Single edits to a nanobody against a surface-adhesin protein E-like target

The target is a surface-adhesin protein E-like domain-containing protein from Burkholderiaceae.

Target sequence: MKKFFLLSILLFLAAQPAFAKWVFISKDGQGNSYFYEDTKVVKDPASDLVSSWQMISYVEQMTAPNGQAVYSVLQDISYFCRPGFESYKQFYIGYYSGIDGGGVPVESEDTRNSNWERVIPDTMSELLFDFFCKKI

Starting nanobody, numbered sequentially along the chain: EVQLVESGGGLVQPGRSLTLSCAASGSSISNDKMGWYRQAPGKQRELVAAISSSSTYYADSVKGRFTISRDNAKNSIYLQMNSLRPEDTALYYCARISPFNYLAEYWGQGTQVTVSS

A model of the two together, with the target as the first chain:
């Protein structure tokens, strides 16, 4: 009697990953890409604030304040959504040597003491403000 | 395409003043964040001052001595440098800066400032 060895169809580990961490918002006029982290949006209606981690991925090499080459930044930004007072503030920035937050941080800064910046009509600041304060 | 041309550098004694100018051509800079970087010999380039439509920034080393300003009619920015010190000796670059951070996106050829006795 011949025994058939059933060669196991071995289960492949279906790599389940990661959530898509960065969600595309828009490009600017220079082709740079803007993203946010959709699982970390914080809305606070009592203070009229929306906070999110945001990424800009640059099509050309940029120069950080310390002089190092940068292709992307990760930023913690809050938007003040109150009509007539539309503004934004950065609380943290990480500068990265690769696109899409790739490579290692080449510089980072706690920017909690930065100024609120006014939203400027017909600019990326208005587009992002409308996205965070009005659309999502 | 924007082109940035710096001028106003020179040799000056400590304690004196200079005004740097940056004329832009090719497009308007009136809504842009703009700034001045400098590079001292043997050092990395550093941001000195920046101006947006709503705020200004100064590095701690120049705060109180340097003033950035804008003239939209001339499509230009300026750096007034008072109480100059030998450590201010550098090649000064005008730059267009990203609206959400302080990355330089484009800059000119620079103008040399030398502060010495």
């Amino acid at each position: 009697m011949k025994k058939f060895f059933l060669l196991s169809i071995l289960l492949f580990l279906a790599a389940q990953p990661a959530f898509a961490k960065w969600v595309f918002i828009s490009k600017d006029g220079q082709g740079n890409s803007y993203f946010y982290e959709d699982t970390k949006v914080v809305k606070d209606p009592a203070s009229d604030l929306v906070s999110s981690w945001q990424m800009i991925s640059y099509v050309e090499q940029m120069t950080a304040p310390n002089g190092q080459a940068v292709y992307s930044v990760l930023q913690d930004i809050s938007y003040f959504c109150r009509p007539g007072f539309e503004s934004y503030k950065q609380f943290y920035i990480g500068y990265y040597s690769g696109i899409d937050g790739g490579g290692v941080p080449v510089e980072s800064e706690d920017t909690r003491n930065s100024n609120w910046e006014r939203v400027i009509p017909d600019t990326m600041s208005e587009l992002l403000f409308d996205f965070f304060c009005k659309k999502i | 395409e924007v082109q940035l041309v710096e001028s106003g550098g020179g040799l000056v004694q400590p304690g004196r003043s200079l005004t740097l100018s940056c004329a832009a051509s090719g497009s308007s800079i009136s809504n842009d964040k703009m700034g001045w970087y400098r590079q001292a010999p043997g050092k990395q380039r550093e941001l000195v001052a920046a101006i947006s439509s709503s705020s200004t920034y100064y590095a701690d080393s120049v705060k109180g001595r340097f003033t950035i300003s804008r003239d939209n009619a001339k499509n230009s920015i300026y750096l007034q440098m008072n109480s100059l010190r030998p450590e201010d000796t550098a090649l000064y670059y005008c730059a267009r800066i990203s609206p959400f951070n302080y990355l330089a996106e484009y800059w000119g050829q620079g103008t040399q400032v030398t502060v010495s006795s």

All structures and binding outcomes described here come from computation, not from experiment.

1. The first candidate has leucine in place of Ser53, a CDR2 residue that only grazes the target's Ile120. Predicted binding is about the same, so the starting nanobody remains the template, the best design so far. Leu53 packs against Ile120, but the added hydrophobic contact appears to count for little.

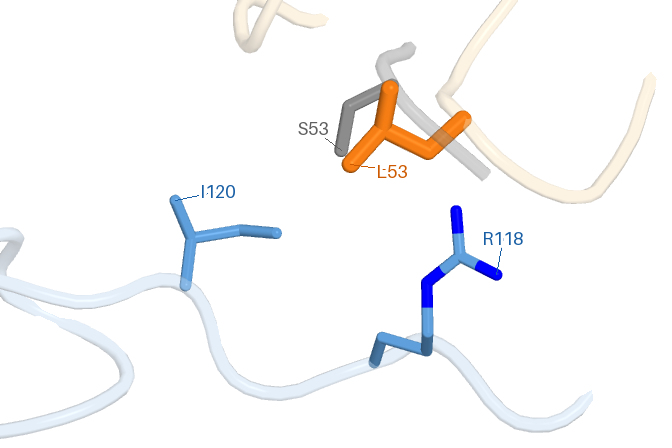
Leucine (orange) in place of Ser53 (gray), with target residues Arg118 and Ile120 (blue). These views use one predicted model apiece and draw its polar contacts as dashes; the text goes by what most predictions agree on, which may be fewer bonds.

2. This candidate has valine in place of Asn101 in CDR3. The asparagine hydrogen-bonds to the target's Tyr58 and Gln75 and rests against its Ile93. Predicted binding is far weaker, and the edit is dropped. No reliable pose emerges; a likely cause is that valine's side chain cannot form those hydrogen bonds.

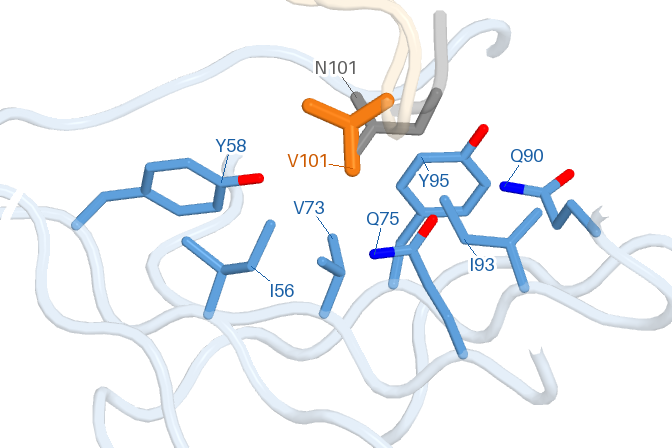
Valine in place of Asn101, with target residues including Tyr58, Gln75 and Ile93.

3. Tryptophan goes in place of Phe100 in CDR3. The phenylalanine packs against target residues Tyr34, Ile56, Tyr88, Met124, Ser125 and Leu128, and its backbone hydrogen-bonds to the target's Gln90. The edit is predicted to weaken binding and is not kept. The candidate cannot be placed with confidence, perhaps because the larger ring overfills this mostly hydrophobic pocket.

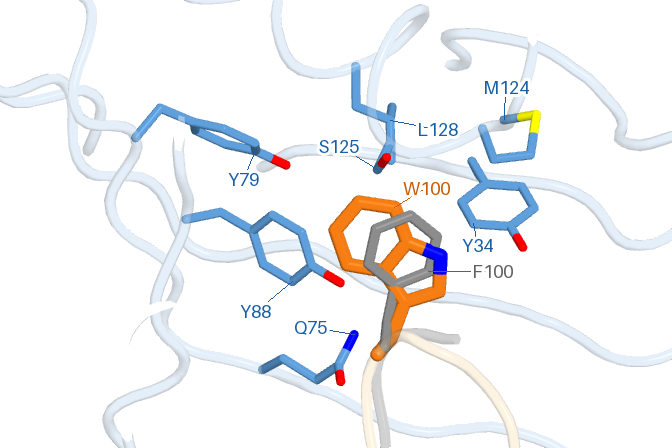
Tryptophan in place of Phe100, with target residues including Tyr34, Tyr88 and Leu128.

4. The edit is isoleucine in place of Glu105, a CDR3 residue lying against the target's Met62. Predicted binding is essentially unchanged, and the template stands. Ile105 also packs against Met62, which suggests that this contact does not depend on the acidic group.

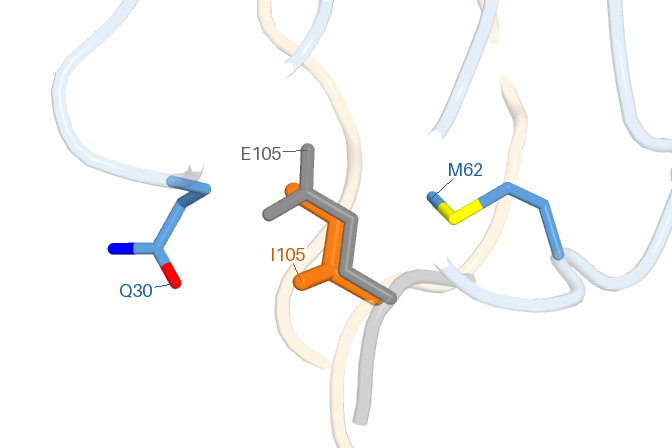
Isoleucine in place of Glu105, with the target's Gln30 and Met62.

5. This candidate carries asparagine in place of Ala104 in CDR3, whose backbone hydrogen-bonds to the backbone of the target's Thr63. The edit is predicted to weaken binding greatly, so alanine stays. The new pose is uncertain. Asparagine could in principle make the same backbone bond, but its larger side chain may disturb the close approach of the chains.

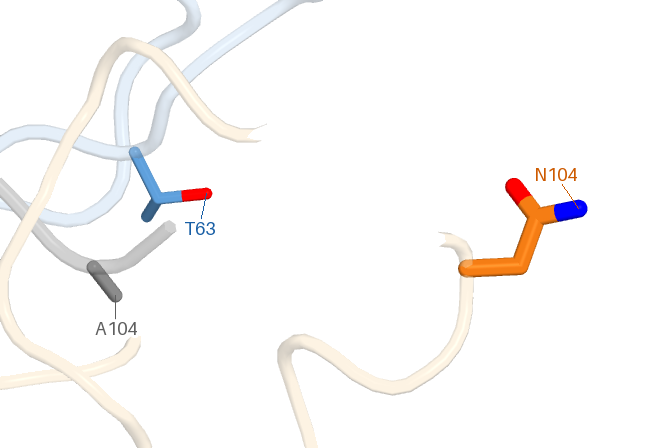
Asparagine in place of Ala104, laid onto the template's pose, with the target's Thr63.

6. Aspartate goes in place of Asn101, the hydrogen-bonding partner of the target's Tyr58 and Gln75. Predicted binding is weaker, and the template keeps asparagine. There is no dependable pose to inspect. Aspartate has nearly the same shape but adds a charge and lacks the amide's hydrogen-bond donor, so the site probably prefers a neutral amide.

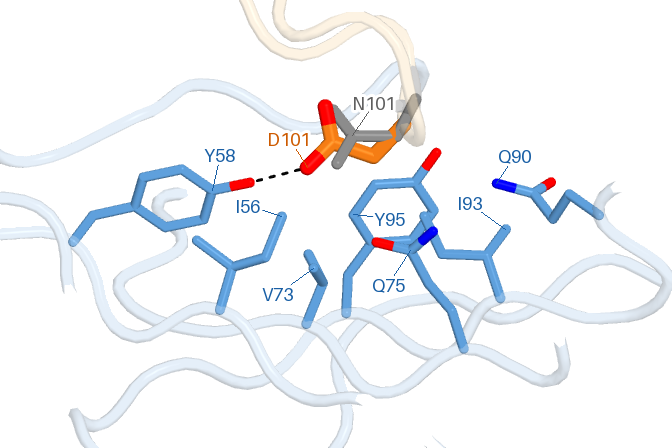
Aspartate in place of Asn101, with target residues including Tyr58, Gln75 and Gln90.

7. The edit is asparagine in place of Leu103, a CDR3 residue nestled among the target's Tyr58, Met62, Ala64, Val70, Val73 and Tyr95. Predicted binding is much weaker, and the candidate is set aside. Its contacts cannot be assigned reliably. A polar amide is presumably a poor substitute for leucine in such nonpolar surroundings.

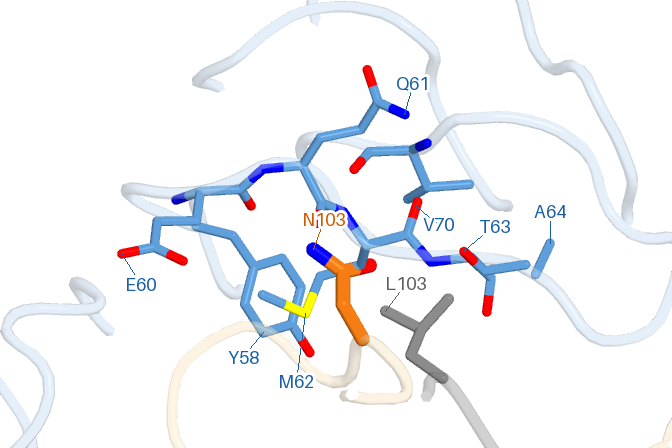
Asparagine in place of Leu103, laid onto the template's pose, with target residues including Tyr58, Met62 and Val70.

8. This candidate has serine in place of Tyr102 in CDR3, which makes only glancing contact with the target's Thr63, Pro65 and Tyr95. The edit is predicted to weaken binding and is discarded. No convincing pose results, and the tyrosine's light contacts do not explain the loss. Its ring may help hold the loop in shape.

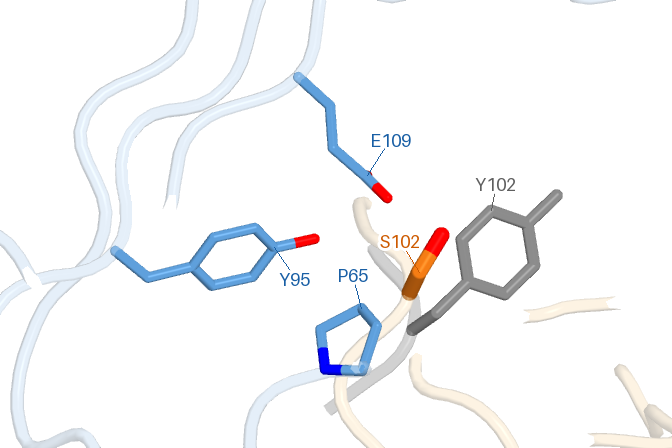
Serine in place of Tyr102, with the target's Pro65, Tyr95 and Glu109.

9. Alanine goes in place of Phe100, whose ring occupies the target pocket that includes Tyr34, Ile56, Tyr88 and Leu128. Predicted binding is weaker, leaving the template as it is. The binding pose is unresolved, but a methyl group is probably too small to replace the ring's hydrophobic packing.

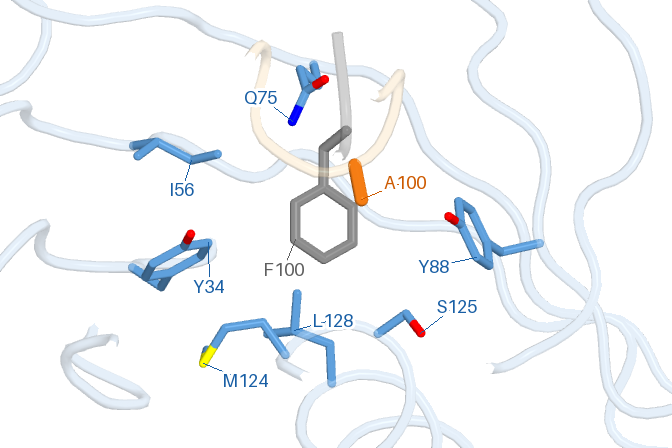
Alanine in place of Phe100, with target residues including Ile56, Tyr88 and Leu128.

10. The edit is arginine in place of Glu105, which rests on the target's Met62. Predicted binding is stronger, and this candidate becomes the template. Arg105 keeps the Met62 contact, packs against the target's Glu60 and forms a salt bridge with it. Elsewhere, the nanobody's Ser98 gains a hydrogen bond to the target's Tyr58. Since removing the negative charge with isoleucine makes little difference, the benefit likely comes from adding a positive partner for Glu60.

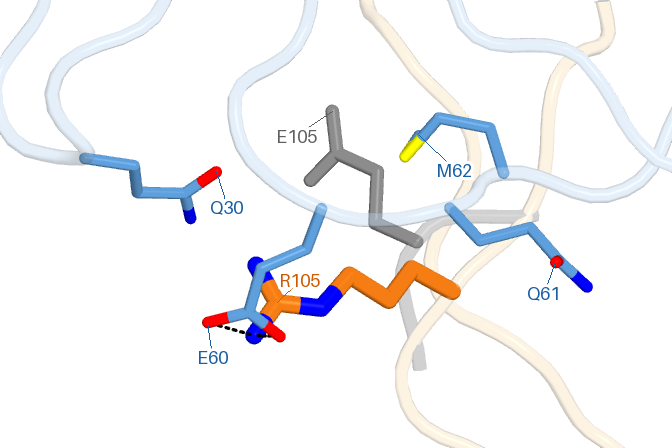
Arginine in place of Glu105, with the target's Gln30, Glu60, Gln61 and Met62.

11. On the Arg105 template, leucine goes in place of Phe100, which contacts the target's Tyr34, Ile56, Tyr88, Met124, Ser125 and Leu128. The edit is predicted to strengthen binding and is carried forward. Leu100 gives up Met124 and Ser125 but retains the other packing and the backbone bond to the target's Gln90. The nanobody's Ser54 also gains a hydrogen bond to the backbone of the target's Arg118. Taken with tryptophan and alanine, this suggests that a medium-sized hydrophobic side chain fits best.

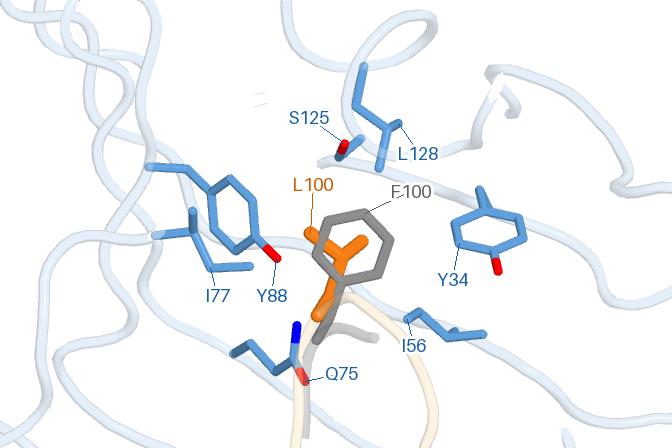
Leucine in place of Phe100, with target residues including Tyr34, Ile56, Tyr88 and Leu128.

12. This candidate has arginine in place of Tyr57, a CDR2 residue with no consistent target contact. Predicted binding is stronger, so Arg57 joins Leu100 and Arg105 in the template. It forms a salt bridge with the target's Glu109. Meanwhile, the nanobody's Pro99 loses its backbone hydrogen bond to the target's Tyr88, and Leu100 no longer packs against the target's Tyr34 and Ile56. The new charge pair apparently outweighs these losses.

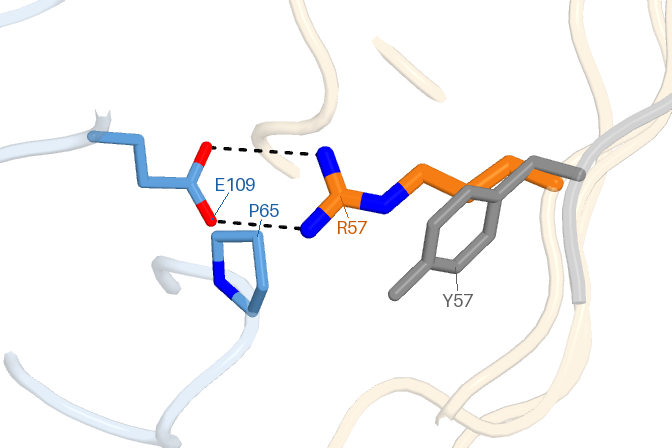
Arginine in place of Tyr57, with the target's Pro65 and Glu109.

13. Tyrosine goes in place of Ser52, a CDR2 residue that hydrogen-bonds to the target's Glu117. The edit is predicted to weaken binding, and serine is retained. Tyr52 packs against the target's Glu117 and Ile120 without that bond. The nanobody's Ser53 gains a hydrogen bond to the target's Arg118, but neighboring Ser54 loses its bonds to Glu117 and the Arg118 backbone. The bulky ring seems to disrupt a polar network worth more than the new contacts.

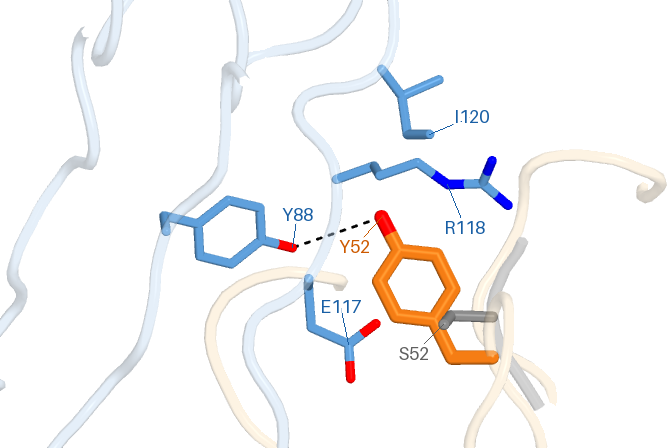
Tyrosine in place of Ser52, with the target's Tyr88, Glu117, Arg118 and Ile120.

14. The edit is alanine in place of Ser53, which in this template brushes the target's Arg118 and Ile120. Predicted binding stays about level, and the edit is not adopted. Ala53 packs against Ile120, while the nanobody's Arg105 loses a hydrogen bond to the target's Gln30. As with leucine, nonpolar contact here seems to bring no net benefit.

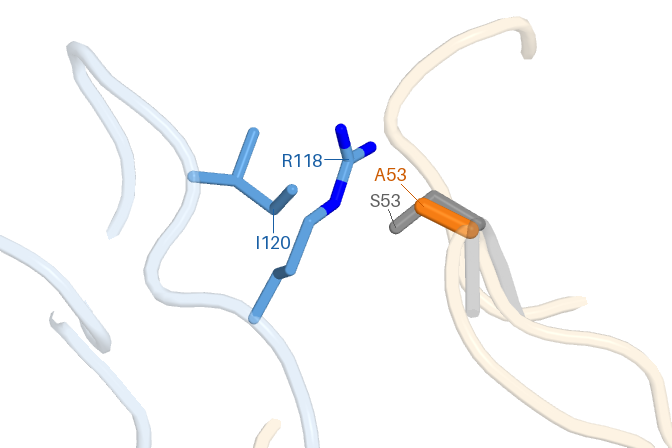
Alanine in place of Ser53, with the target's Arg118 and Ile120.

15. This candidate has asparagine in place of Leu100, which lies against the target's Tyr88 and Leu128 and bonds through its backbone to the target's Gln90. Predicted binding is far weaker, so leucine stays. Asn100 keeps the backbone bond but loses the packing, and the nanobody's Ser98 loses its hydrogen bond to the target's Tyr58. Because asparagine is close to leucine in size, its polarity is the likely problem.

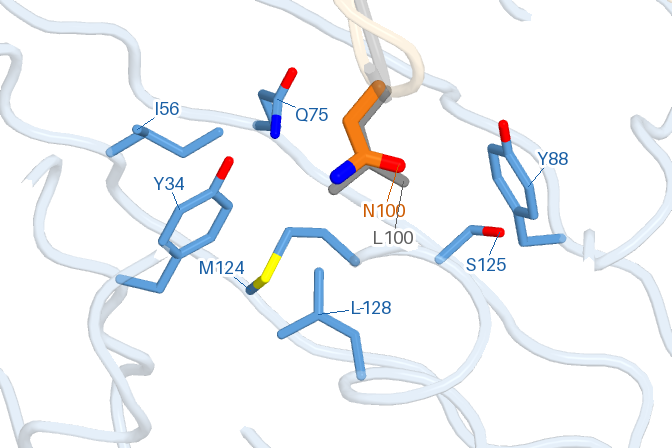
Asparagine in place of Leu100, with target residues including Tyr88 and Leu128.

The best design overall is candidate 12, with arginine in place of Tyr57, leucine in place of Phe100 and arginine in place of Glu105. Its predicted binding is far stronger than that of the starting nanobody, and its interface is modelled with confidence.

Final sequence: EVQLVESGGGLVQPGRSLTLSCAASGSSISNDKMGWYRQAPGKQRELVAAISSSSTRYADSVKGRFTISRDNAKNSIYLQMNSLRPEDTALYYCARISPLNYLARYWGQGTQVTVSS

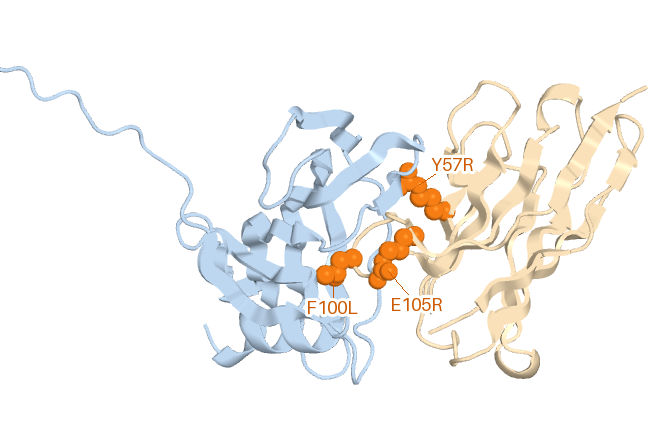
The whole final complex, with the target pale blue, the nanobody pale orange and the side chains that differ from the start as orange spheres.

Against this target, the predictions favor an interface centered on CDR3. They favor leucine at position 100 against the target's Tyr88 and Leu128, leucine at 103 in the hydrophobic patch around its Met62 and Val70, and a neutral amide at 101 to bond with its Tyr58 and Gln75. Tyr102 is best retained, as is the small Ala104, whose backbone pairs with the target's Thr63. Framework residues Tyr37, Gln44, Arg45, Leu47 and Trp107 contact the target between Thr63 and Gly67, though no edit tests them.

Around this core, the predictions favor arginines at positions 57 and 105, facing the target's Glu109 and Glu60, and a small hydroxyl side chain at 52, which joins Ser54 and Ser55 in bonding to the target's Glu117. Added hydrophobicity at 53 offers little. The predictions disfavor very large, very small or polar side chains at 100, nonpolar or acidic ones at 101, serine at 102, asparagine at 103 or 104, and a bulky ring at 52.